User: The target is a cyclophilin TM1367-like domain-containing protein from the Asgard group, possibly just one domain of it: MCDTVSKLEVFPVSFTFEGFGEVEGEFYRIKAPHSTEKIWYALPIGGRCKTYENAEIFFLTDIQVKSEHPTFDVEPGDIAYWPMSKAICLFWEKIKPYSEVNIIGKITKNIELLPKVRNLARVVLSKRED

The starting binder is this nanobody: QVQLVESGGGLVQAGDSLRLSCAASGLTFSRYNMGWFRQAPGREREFVASIASDGFTLYGTDSVKGRFAISRDNAKNTMYLQMNSLKPEDTAVYYCAARRGFFSLDKDSYWGQGTQVTVSS

Co-folded model of the target and the binder:
């Protein structure tokens, strides 16, 4: 079965970076339904960002989900769950991580803010109501 | 010139311990995220453990967690891998890597030549 837009159910989310700005995204279940669902029903989730120069931001959670249709191929704008560290990850460049991730969504607005986020900045991931 | 030199490998028996070292030169070590990878004959290179510039650590498989401990000493420009309770399946060439990002080995990654670890049953 091919992965098509007509089968997507999307869940709007927002990443609020304390005192800085807001990045919008959407979760979708079609690639990693258990990961997406578990995280969605745990929202809001807060943490401190880790970023080490370029290409990715992640923050640790207490959510545990196994690898689910995992991939080493990440596209700009992907939102992923990283089972190895129990982290939610944001990417703004195409990268190939050295450990697999579960893709759970994509960033839809303000991706240009991500490279400016400081290490250890506070973030809250929440459901977005539009 | 960036250079990473692994040492501490060897032949040991199951249950033994080894400590690997990766000495780095030609880079500002404290700014690099460091990692250990391994490759057994006929298999793909596999992630073992990593340690970020700020000390955050990550371990690969469940079989490695609790047995291996990664550390770094920025004053000595050296990363370590303490390997306890070694098993024959840990037999591999162990490589250290340095990169500016944490998540990816692409672009600006440096690799050592590797050190052989052989664990006999």
């Amino acid at each position: 079965m091919c992965d098509t837009v007509s089968k997507l159910e999307v869940f709007p989310v927002s990443f609020t970076f304390e005192g800085f700005g807001e990045v919008e995204g959407e979760f979708y279940r079609i690639k990693a339904p258990h990961s997406t669902e578990k995280i969605w029903y745990a929202l809001p989730i807060g943490g401190r960002c880790k970023t080490y120069e370029n290409a990715e931001i992640f923050f640790l959670t207490d959510i545990q989900v196994k690898s689910e249709h995992p991939t080493f191929d990440v596209e700009p704008g992907d939102i992923a769950y990283w089972p190895m560290s129990k982290a939610i990850c944001l990417f703004w460049e195409k990268i190939k991580p050295y450990s697999e991730v579960n893709i759970i969504g994509k960033i839809t607005k303000n991706i240009e803010l991500l490279p400016k986020v400081r290490n250890l900045a506070r973030v809250v991931l929440s459901k977005r109501e539009d | 010139q960036v250079q990473l030199v692994e040492s501490g490998g060897g032949l040991v028996q199951a249950g033994d311990s080894l400590r690997l070292s990766c000495a780095a030169s030609g880079l500002t070590f404290s700014r690099y995220n460091m990692g250990w990878f391994r490759q057994a004959p006929g298999r793909e290179r596999e992630f073992v453990a990593s340690i970020a510039s700020d000390g955050f650590t990550l371990y690969g498989t469940d079989s490695v967690k609790g047995r291996f401990a990664i550390s770094r000493d920025n004053a000595k420009n050296t990363m370590y891998l303490q390997m306890n309770s070694l098993k024959p399946e840990d037999t591999a060439v162990y490589y250290c890597a340095a990169r500016r990002g944490f998540f990816s080995l692409d672009k600006d990654s440096y690799w050592g030549q590797g050190t052989q670890v052989t664990v006999s049953s």

Where do they meet?

Reply: The site combines target strands bearing Y52, E56, F58, W82, C89 and F91 with loops bearing E53, M84 and I95 through Y98. The binder reaches in with CDR3, while CDR2 and the framework lie alongside. Numbering is sequential along each chain, with no antibody scheme. All structures and outcomes here are computed, and none has been tested in the laboratory.

User: The first step makes two replacements in CDR3, R100->Y and F103->M. What happens?

Reply: Binder R100 starts in a salt bridge with target E53, and F103 nestles among target residues including W82, C89, F91 and P97. The variant is predicted to bind more weakly and has no reliable placement on the target. Losing the charge pair or the ring could be responsible, and this step cannot separate them.

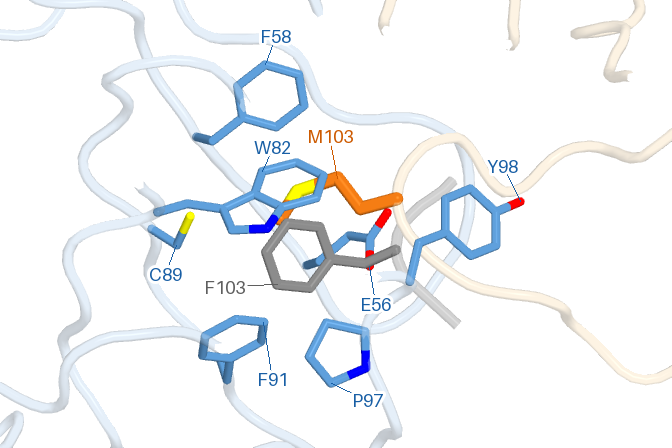
F103->M near target W82, C89 and F91, with the old side chain gray, the new one orange and target residues blue. Here and below, any dashes link polar atoms that lie close in one sampled model; some don't hold up in repeat predictions, and the text doesn't count them.

User: Back on the starting design, what about R99->L in CDR3? The arginine only grazes target Y98.

Reply: Predicted affinity is higher, making this the best design so far. Leucine rests against target Y98, and its compact nonpolar side chain probably suits that ring better than a long, charged one does.

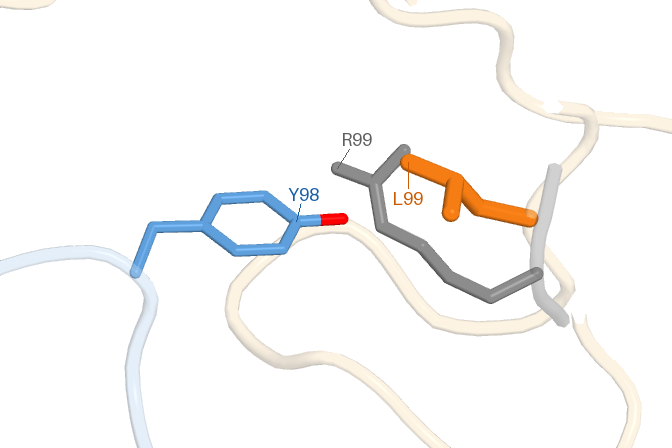
R99->L beside target Y98.

User: Next come G101->I and S104->K. Binder G101 brushes target N54 and Y98, while S104 hydrogen-bonds to N54 and touches I95.

Reply: The modelled interface deteriorates sharply, so both are dropped. There is no dependable structure to inspect, but putting large side chains in place of small ones may crowd CDR3 out of the site.

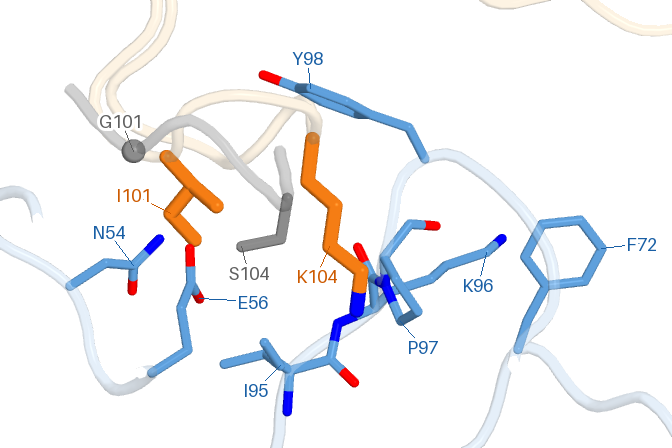
S104->K and G101->I, laid onto the earlier design's pose, near target N54, E56, I95 and Y98.

User: And F103->I? The binder's ring contacts target E56, F58, W82, C89, F91 and P97.

Reply: Predicted affinity is about the same, and F103 stays. Isoleucine keeps those contacts except P97, along with the backbone hydrogen bonds to target E56 and Y98. This largely hydrophobic pocket apparently accepts a branched aliphatic side chain as readily as a ring.

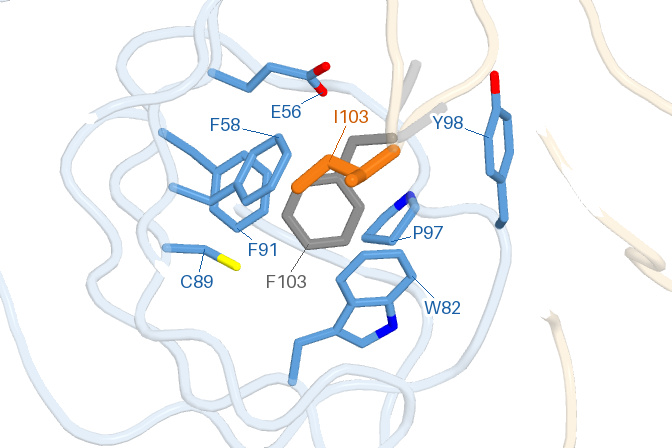
F103->I among target E56, F58, W82, C89 and F91.

User: In CDR2, Y59 has only a glancing contact with target M84. What does Y59->A do?

Reply: The modelled interface is essentially unchanged, and the tyrosine is retained. Alanine is just as marginal against target M84, suggesting that this side chain contributes little.

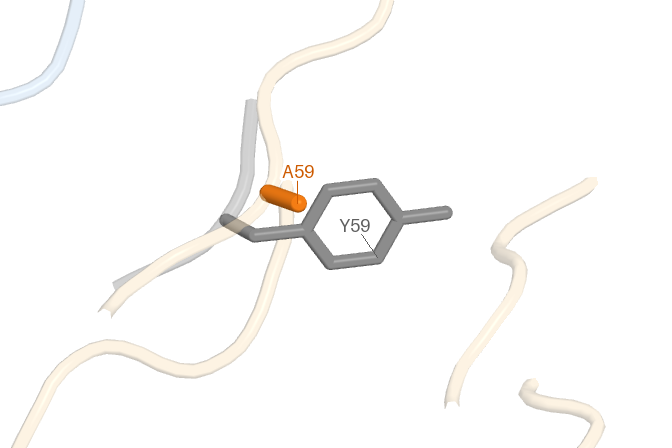
Y59->A, with no target residue near enough to be drawn.

User: What about Y59->F, F102->L and L105->F together? Binder Y59 skims target M84, F102 lies against Y52 and F58 with a backbone hydrogen bond to Y98, and L105 leans on Y98.

Reply: This design is predicted to bind more tightly and becomes the best design so far. Binder F59 remains peripheral. L102 still meets target Y52 and F58, while the backbone bond to Y98 now comes from binder G101. F105 covers target K96 as well as Y98 and pairs backbones with K96. That wider coverage is a plausible reason, though no single replacement can be credited.

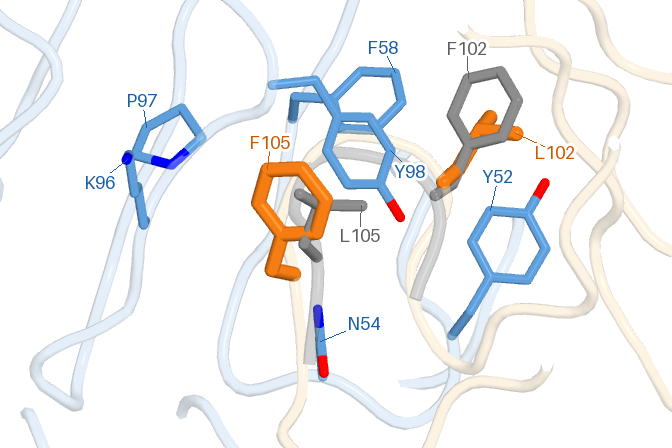
F102->L and L105->F near target Y52, F58, K96 and Y98.

User: Then come L102->M and D106->S. The leucine sits against target Y52 and F58, and the aspartate against N54.

Reply: The modelled interface improves, and both carry forward. Binder M102 keeps the aromatic neighbours and adds a backbone hydrogen bond to target E56. S106 scarcely reaches N54, and F105 gains contact with target P97. Flexible methionine may fit the rings better, or shedding a negative charge near target E53 and E56 may help.

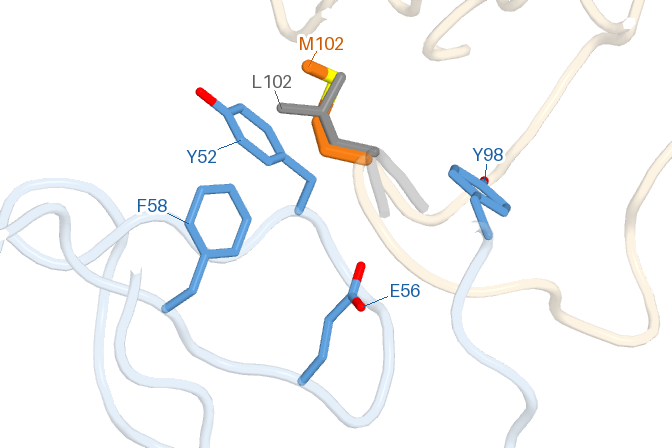
L102->M near target Y52, E56 and F58.

User: With that serine hardly touching target N54, how does S106->K fare?

Reply: It is predicted to bind more weakly, so serine stays. The lysine forms a salt bridge with target E93, but binder F105 loses contact with target P97. The new charge pair may be too exposed to water to repay a disturbance of the loop.

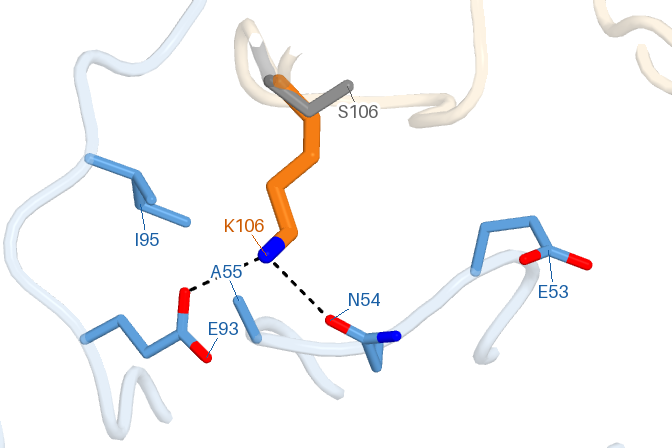
S106->K near target E53, N54 and E93.

User: What of S104->H with F105->R? Binder S104 hydrogen-bonds to target N54, E56 and Y98 and touches I95, while F105 spans K96, P97 and Y98.

Reply: Predicted affinity is far lower, and neither is kept. Histidine still bonds to target E56 and Y98 but loses the backbone bonds to N54 and E56. Arginine retains only the Y98 contact, and binder F103 also loses its backbone bond to target E56. Together the replacements seem to unsettle the loop's hydrogen bonding.

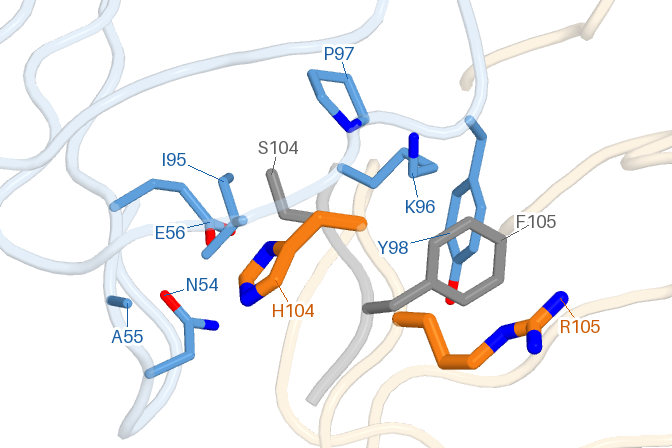
S104->H and F105->R near target N54, E56, K96 and Y98.

User: Now F103->I is paired with S106->I. Binder F103 fills the pocket at target F58, W82, C89 and F91, and S106 just grazes N54.

Reply: Predicted affinity is higher, giving a new best design so far. Binder I103 occupies the same pocket, I106 settles against target E53, A55 and E56, and binder K107 gains a salt bridge to E53. Some contacts go, including the hydrogen bond from binder D54 to target Y52. Since F103->I alone was neutral in an earlier design, I106 is the likelier contributor, perhaps by covering alanine and the carbon stems of the glutamates.

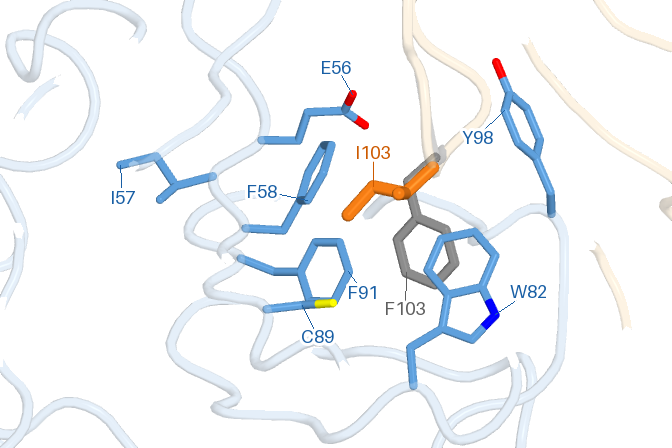
F103->I among target F58, W82, C89 and F91.

User: How about R100->Q and F105->K? The arginine forms a salt bridge with target E53, and the phenylalanine lies on K96 and Y98.

Reply: The variant is predicted to bind much more weakly and is set aside. Glutamine touches target E53 but cannot form a salt bridge. Lysine keeps the backbone bond to target K96 but loses the packing on K96 and Y98. Either loss could matter, as could placing one lysine beside another.

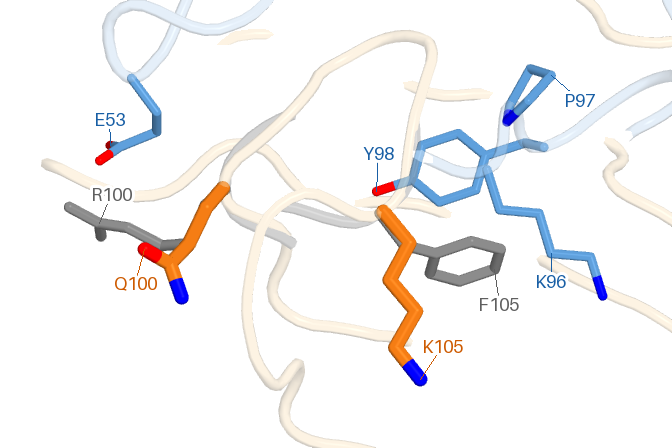
F105->K and R100->Q near target E53, K96 and Y98.

User: And R100->K with G101->A? Binder R100 pairs with target E53, and the backbone of G101 bonds to Y98.

Reply: Here the modelled interface deteriorates greatly, so R100 and G101 remain. Despite its charge, lysine leaves target E53 and only skims Y52, and binder I106 loses E53 too. Alanine keeps the Y98 bond and now touches target E56. Arginine's reach may be needed, or the added methyl group may shift a tight turn.

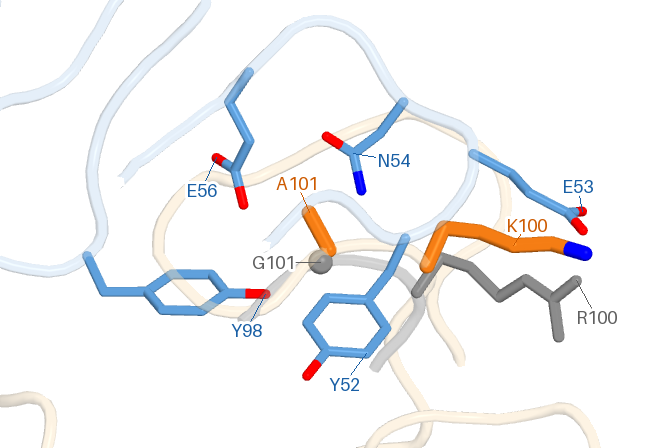
G101->A and R100->K near target Y52, E53, E56 and Y98.

User: The next step joins D54->G and L58->M in CDR2 with S104->I. Binder D54 brushes target K50, binder L58 rests on target F58, and S104 bonds to target E56 and Y98.

Reply: Predicted affinity is much lower, and all are discarded. No trustworthy arrangement emerges. Isoleucine cannot reproduce serine's side-chain hydrogen bond to target E56, which is one possible cause, but the CDR2 replacements may contribute.

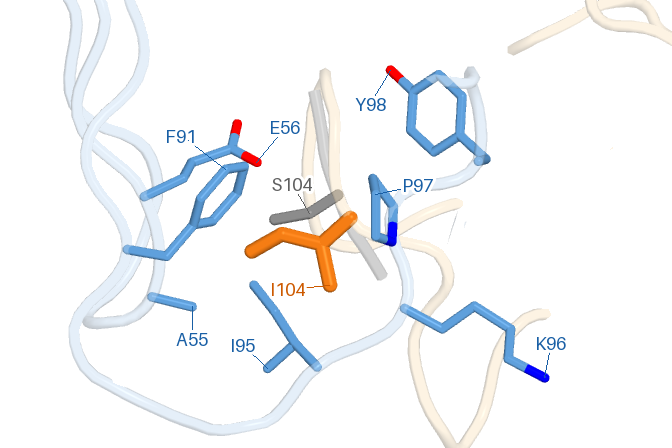
S104->I near target E56, I95 and Y98.

User: What does S104->D do alone, given the serine's bonds to target E56 and Y98 and its contact with I95?

Reply: It is predicted to bind far more weakly, with no credible placement, and serine stays. Aspartate would put a negative charge against target E56. Since the variants with lysine, histidine or isoleucine here also fare badly in the predictions, the position probably needs serine's small size and hydroxyl together, although only aspartate is tried alone.

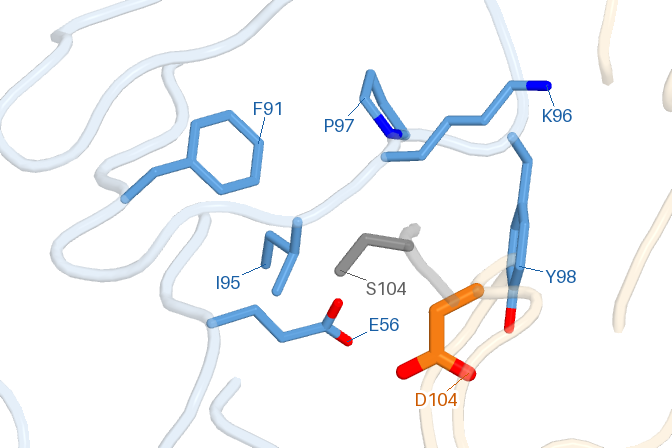
S104->D, laid onto the earlier design's pose, near target E56, I95 and Y98.

User: What about L99->A and I103->V? Binder L99 sits on target Y98, and I103 contacts E56, F58, W82, C89 and F91.

Reply: The modelled interface deteriorates steeply, and neither carries forward. Alanine hardly reaches target Y98. Valine keeps the backbone bonds but falls short of target C89 and F91, and binder F105 loses its packing on target K96. Both side chains may be too small, though their shares are unknown.

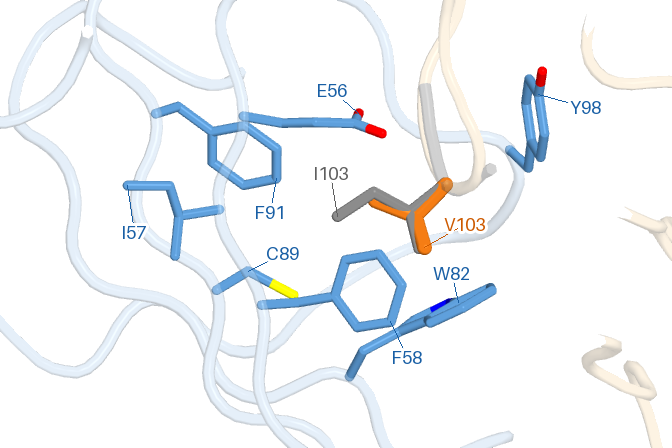
I103->V near target F58, W82, C89 and F91.

User: Which design is best overall?

Reply: The one from the tenth step, which is predicted to bind far more tightly than the start and has a confidently modelled interface. Its net replacements are Y59->F, R99->L, F102->M, F103->I, L105->F and D106->I.

Its sequence is: QVQLVESGGGLVQAGDSLRLSCAASGLTFSRYNMGWFRQAPGREREFVASIASDGFTLFGTDSVKGRFAISRDNAKNTMYLQMNSLKPEDTAVYYCAALRGMISFIKDSYWGQGTQVTVSS

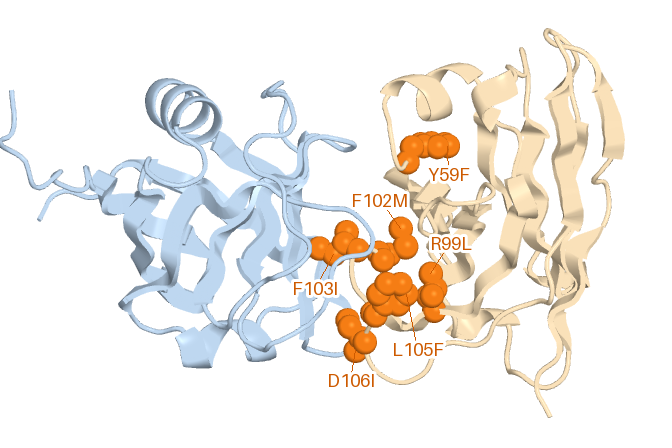
The whole final complex, with the target pale blue, the binder pale orange and side chains that differ from the start as orange spheres.

User: So what does this target want from a binder?

Reply: The predictions favor a CDR3 that bonds its backbone to target E56, K96 and Y98 and fills the neighbouring surfaces with nonpolar side chains. Binder position 103 suits isoleucine or phenylalanine, long enough to reach target C89 and F91. Methionine at 102 lies against target Y52 and F58, and isoleucine at 106 covers E53, A55 and E56. Binder L99 and F105 join framework F37 and F47 around target Y98. In CDR2, F56 rests on target K50, F58 and L60, while the side chain at 59 seems to matter little.

They also favor keeping binder S104 for its hydrogen bond to target E56, R100 for its salt bridge to E53, and the tiny G101. The replacements they disfavor on their own are aspartate at 104 and lysine at 106. On evidence from combined replacements only, it also seems best to avoid bulk at 101 or 104, a positive charge at 105, replacing R100, and shrinking 99 and 103.